# Substitutions in a helical minibinder against a phasin

The starting design was a 63-residue minibinder, two helices joined by a loop, with both helices lying against a largely helical surface of a Burkholderiaceae phasin protein. All structures and outcomes here were predicted by computation, and none was measured.

Target sequence: METLNHMSRLVTANTKTIGMLGARAMVLGKFFDAALPQLTTLQRGEVIRSFRHGIEDAMSLMDDVALSAEYHSALLQITNSILAALGQESAARQ

Starting binder: MSEDELEDLLDELIARNIEKNKQILKVLARITGDPDIAEALEEQEELERDLNESRARKRRRRA

The binder's first helix set Ile14 against target His6, Met7 and Leu10, and Val27 against target Met62, Val65 and Leu67. Binder Asn17, Asn21 and Gln44 hydrogen-bonded to target Asn14. The loop met target Arg24, and the second helix formed salt bridges with target Lys16, Arg9 and Glu2.

Each mutant was made from, and compared with, the best design so far, called the incumbent.

## 1. Arg57 to Asn

Changing Arg57 to Asn left predicted binding about the same, and it was not kept. The second helix lost its salt bridge to target Glu2, suggesting that this pairing contributed little.

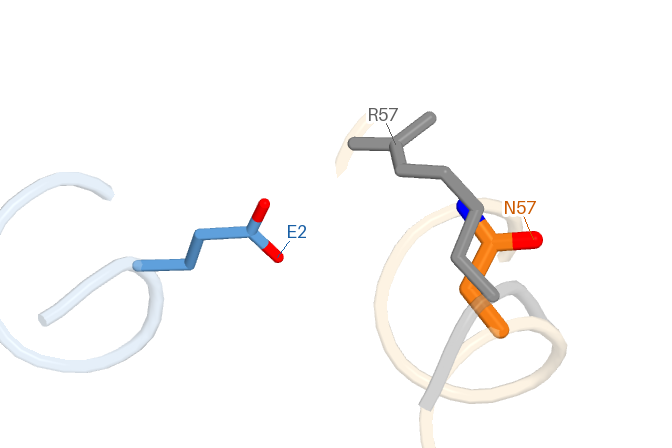
Arg57 to Asn near target Glu2, with the old side chain gray, the new one orange and the target blue. In every panel, a dashed line is a polar contact in that particular model; the text counts only contacts that most of the models share.

## 2. Asp11 to Tyr

Asp11 to Tyr was expected neither to help nor to hurt, so the incumbent stood. This first-helix residue traded a hydrogen bond to target Thr3 for one to Glu2, while resting against Thr3. Gains and losses among nearby contacts may have cancelled out.

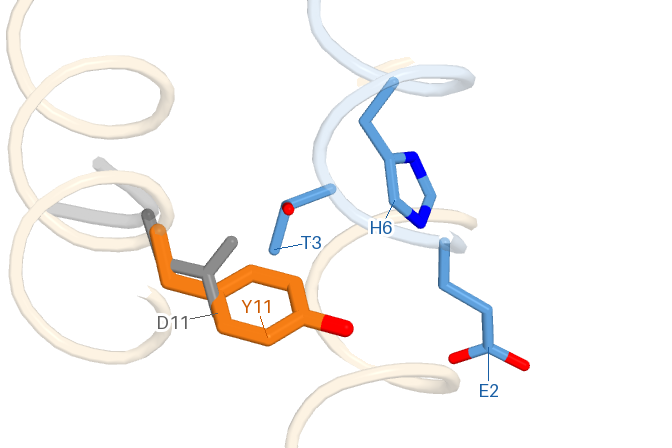
Asp11 to Tyr beside target Glu2, Thr3 and His6.

## 3. Gln23 to Ile

Gln23 to Ile gave a comparable predicted binder and was set aside. Contact moved from Val65 to Leu67 in the target's loop, apparently an even exchange of hydrophobic partners.

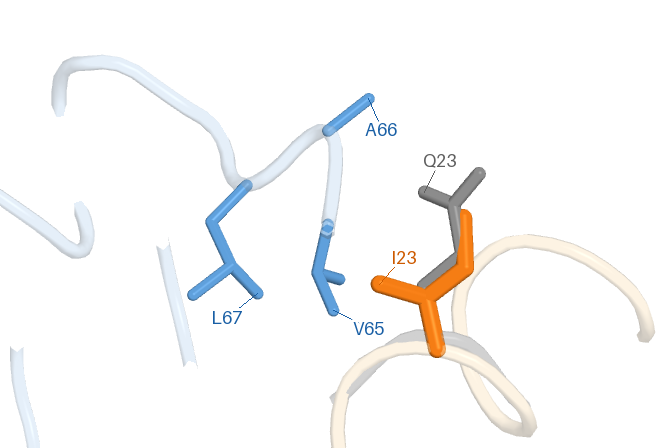
Gln23 to Ile with target Val65, Ala66 and Leu67.

## 4. Leu51 to Phe

Leu51 to Phe made no clear difference to predicted stability, and leucine stayed. Either side chain lay against target His6. Binder Leu47 lost touch with that histidine, while binder Glu7 gained a hydrogen bond to target Thr3.

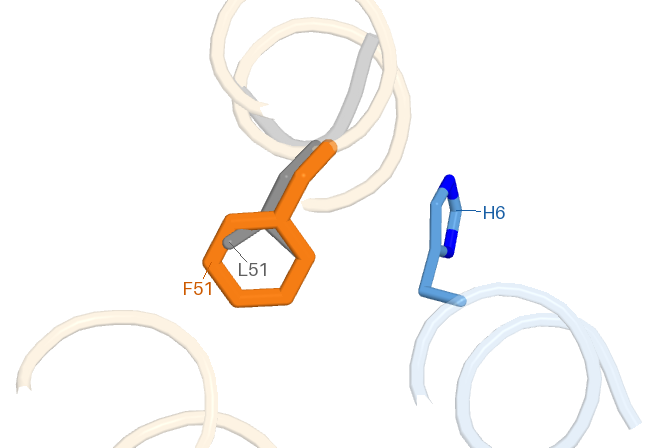
Leu51 to Phe next to target His6.

## 5. Thr32 to Glu and Ile37 to Val

Together, Thr32 to Glu and Ile37 to Val were predicted to stabilize the complex, and this mutant became the incumbent. In the binder's loop, threonine had leaned on target Arg24, whereas glutamate formed a salt bridge with it.

Ile37 had nestled against target Met20, Leu21 and Arg24, but the smaller valine only grazed Met20 and Arg24. Binder Leu28 and Ile31 also lost contact with target Leu21 and Leu61, respectively. The charge pair plausibly outweighed the lost packing, though this mutant alone could not separate the substitutions.

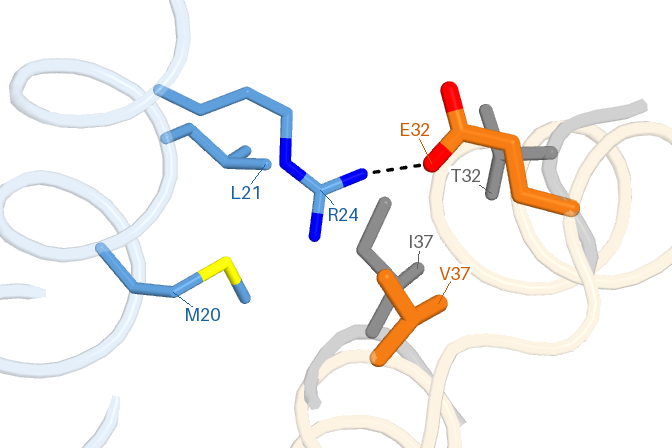
Thr32 to Glu and Ile37 to Val with target Met20, Leu21 and Arg24.

## 6. Asp36 to Gln

Asp36 to Gln was predicted to be neutral and was not adopted. Both residues rested on target Met20, a contact that apparently did not need the negative charge.

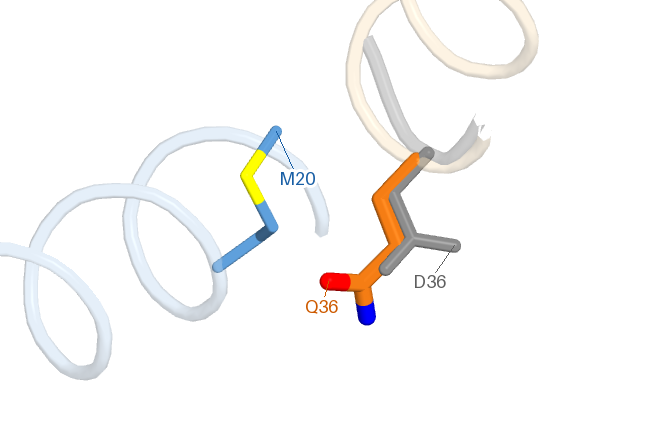
Asp36 to Gln beside target Met20.

## 7. Gln44 to His

Gln44 to His produced a poorer predicted binder and was dropped. Glutamine's hydrogen bond to target Asn14 gave way to glancing contact with Leu10, Ala13, Asn14 and Thr17, although binder Val37 settled against target Met20. The rigid ring probably could not reproduce the flexible amide's bonding geometry.

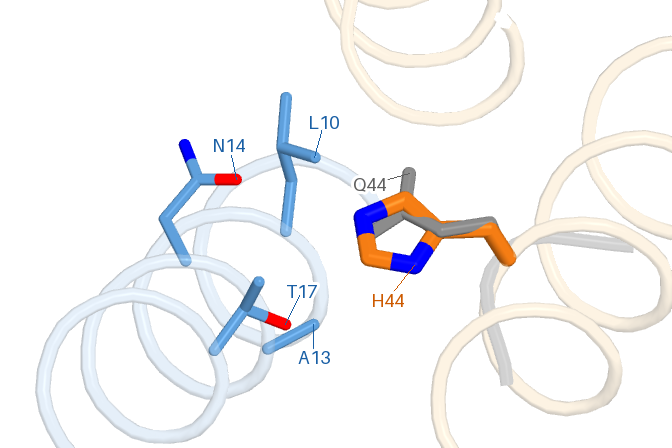
Gln44 to His among target Leu10, Ala13, Asn14 and Thr17.

## 8. Glu32 to Thr and Ser54 to Phe

Combining Glu32 to Thr with Ser54 to Phe was expected to hurt, so neither was kept. The salt bridge to target Arg24 disappeared, and Phe54 lay against target Glu2 and His6 where serine had hydrogen-bonded to Glu2. Binder Lys58 also lost its bond to target Thr3. New packing elsewhere seemingly failed to offset these polar losses.

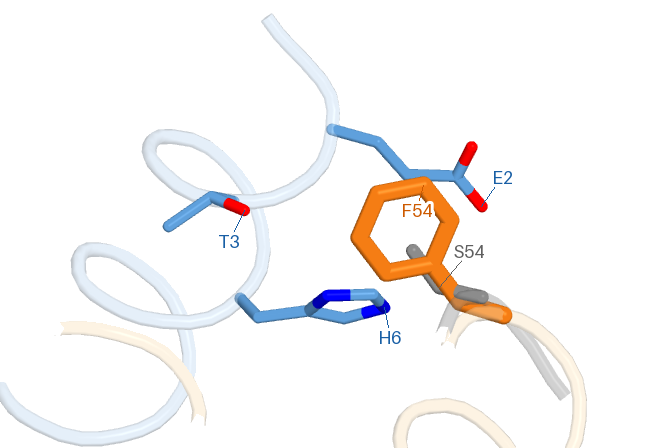
Ser54 to Phe with target Glu2, Thr3 and His6.

## 9. Ile24 to Val

Ile24 to Val made a better predicted binder, which took over as incumbent. Both side chains reached from the first helix to target Tyr71, so the contacts did not explain the gain. Valine may simply have fitted the space more comfortably.

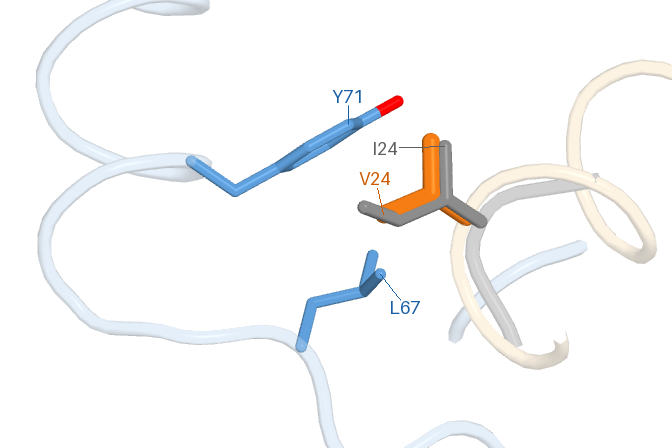
Ile24 to Val near target Leu67 and Tyr71.

## 10. Val27 to Met and Leu47 to Trp

Val27 to Met with Leu47 to Trp gave a far poorer predicted binder and was discarded. Val27 had sat among target Met62, Val65 and Leu67, and Leu47 against target His6, Arg9 and Leu10. The mutant could not be placed reliably, leaving its contacts unknown. Crowding by either larger side chain is one possible cause.

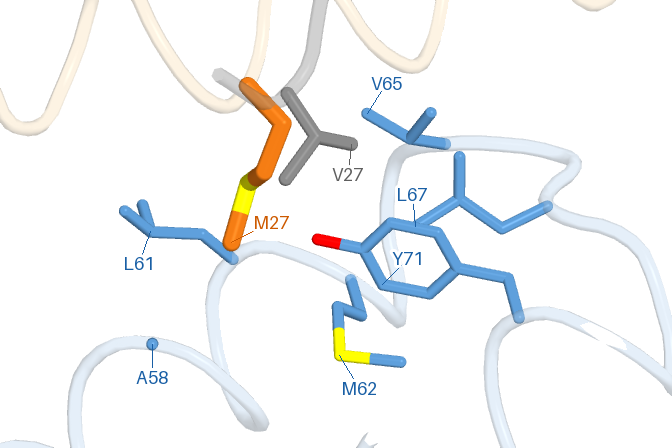
Val27 to Met with target residues including Met62, Val65 and Leu67.

## 11. Val24 to Thr

Val24 to Thr was predicted to destabilize the complex, so valine remained. Contact with target Tyr71 persisted. Threonine has nearly valine's shape but replaces a methyl with a hydroxyl, suggesting that this spot favored a nonpolar surface as well as a compact one.

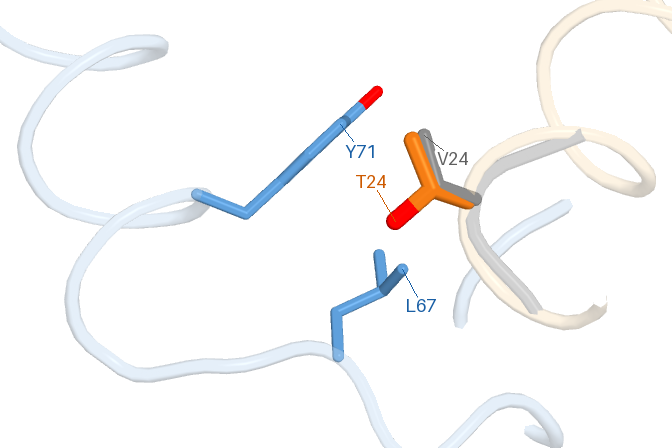
Val24 to Thr near target Leu67 and Tyr71.

## 12. Glu7 to Ser and Gln23 to Leu

The pairing of Glu7 to Ser and Gln23 to Leu was expected to hurt and went no further. Serine hydrogen-bonded to target Thr3, which glutamate had only brushed, and leucine kept glutamine's contact with target Val65. These contacts neither explained the decline nor singled out a substitution.

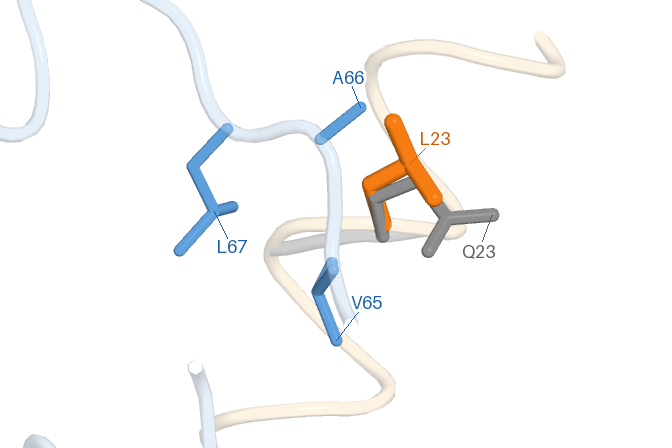
Gln23 to Leu alongside target Val65, Ala66 and Leu67.

## 13. Glu32 to Thr and Arg59 to Ala

Glu32 to Thr plus Arg59 to Ala yielded a poorer predicted binder, leaving the incumbent in place. Position 59 had no lasting target contact in either form, so the lost salt bridge from Glu32 to target Arg24 was the likelier cause. Binder Val27 also parted from target Leu67, while binder Arg30 gained packing against target Leu61.

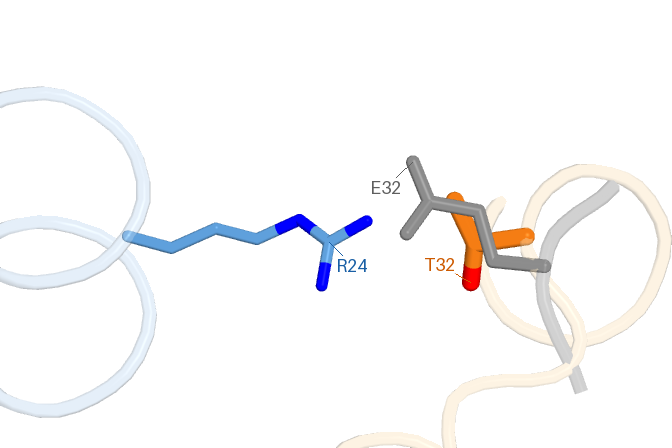
Glu32 to Thr beside target Arg24.

## 14. Asn21 to Tyr and Ser54 to Asn

Asn21 to Tyr and Ser54 to Asn were together predicted to destabilize the complex severely, and both were dropped. Their respective hydrogen bonds to target Asn14 and Glu2 vanished. Tyr21 instead pressed against target Asn14 and Thr17, and Asn54 against Glu2 and His6. A bulky ring may have disrupted the polar cluster around Asn14, but neither substitution was tested alone.

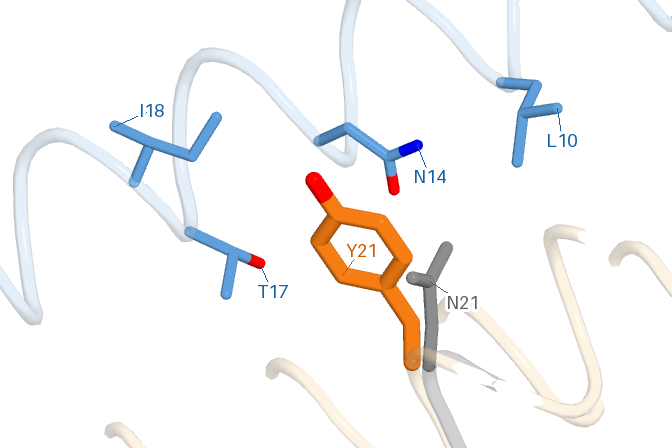
Asn21 to Tyr among target Leu10, Asn14, Thr17 and Ile18.

## 15. Glu32 to Thr

On its own, Glu32 to Thr was expected to hurt, so glutamate was retained. The salt bridge to target Arg24 became simple packing, and binder Val27 lost target Leu67. This isolated the value of Glu32, most likely as a charge partner for the arginine.

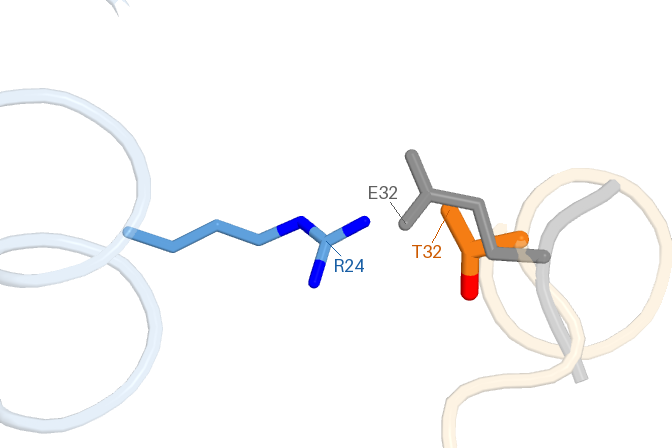
Glu32 to Thr with target Arg24.

## 16. Gln23 to Asn

Gln23 to Asn was predicted to stabilize the complex and was carried into the incumbent. Asparagine kept the contact with target Val65, added one with Ala66 and hydrogen-bonded to the Ala66 backbone, although binder Val27 lost target Leu67. Loops often leave backbone groups available, and the shorter amide seemed better placed to use one than glutamine. Isoleucine and leucine side chains cannot make that bond.

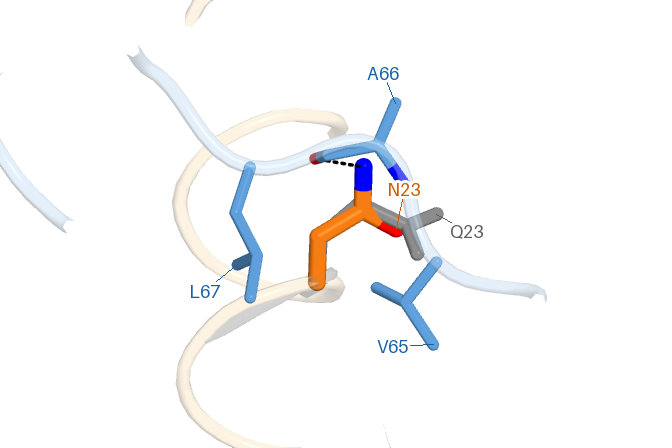
Gln23 to Asn alongside target Val65, Ala66 and Leu67.

## 17. Ile14 to Asn

Ile14 to Asn made a much poorer predicted binder and was rejected. Isoleucine had fitted against target His6, Met7 and Leu10, whereas asparagine only skimmed these and Thr3. Binder Asn17 lost its contacts with target Leu10 and Asn14, and binder Leu47 lost target His6. Removing a hydrophobic anchor apparently loosened its surroundings too.

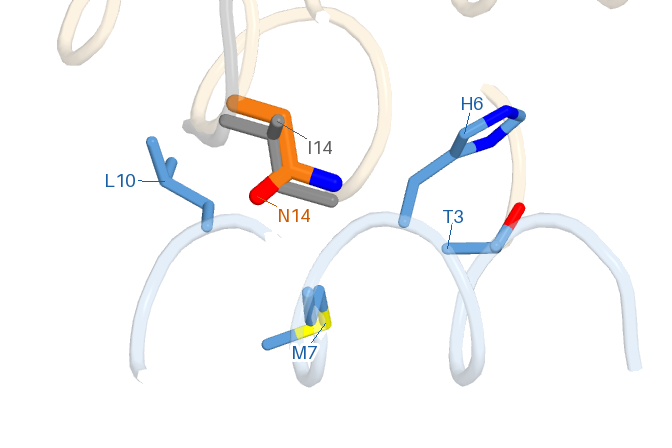
Ile14 to Asn with target Thr3, His6, Met7 and Leu10.

## 18. Ile18 to Leu

Binder Ile18 to Leu was expected to hurt, and isoleucine stayed. Leucine made fuller contact with target Leu10, which isoleucine had scarcely reached, so the contacts did not account for the result.

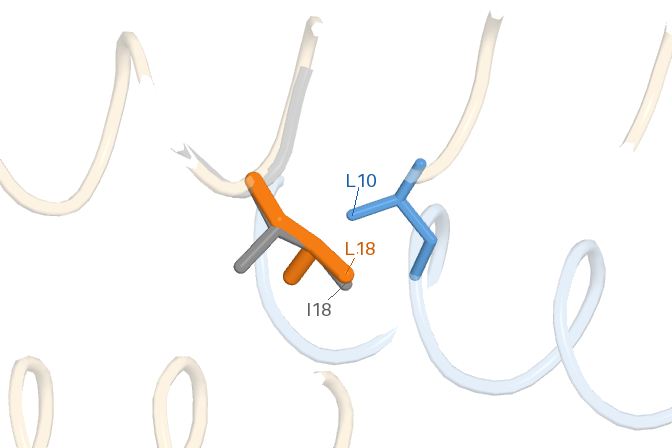
Ile18 to Leu next to target Leu10.

## The final design and what this target wants

The best design was mutant 16, carrying Gln23 to Asn, Ile24 to Val, Thr32 to Glu and Ile37 to Val. It was a far better predicted binder than the start, with a confidently modelled interface.

Final binder: MSEDELEDLLDELIARNIEKNKNVLKVLARIEGDPDVAEALEEQEELERDLNESRARKRRRRA

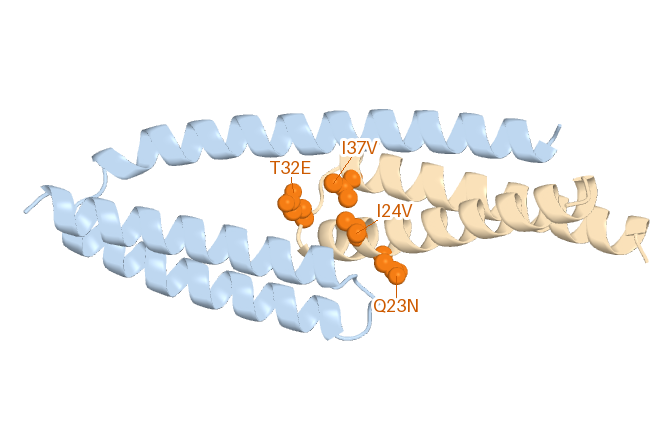
The final complex, with the target pale blue, the binder pale orange and side chains that differ from the start as orange spheres.

The predictions favored hydrophobic binder residues at Ile14, against target His6, Met7 and Leu10, and at compact Val24, against target Tyr71. They favored binder amides at positions 17, 21 and 44 around target Asn14, a short amide at 23 for the target's Ala66 backbone, and an acidic residue at 32 opposite target Arg24.

Binder positions 11, 36, 51 and 57 tolerated the substitutions tried. The predictions argued against polar residues at 14 or 24, leucine at 18, threonine at 32 and histidine at 44. Extra bulk at 21, 27 or 47 also looked risky, though that evidence came only from paired substitutions.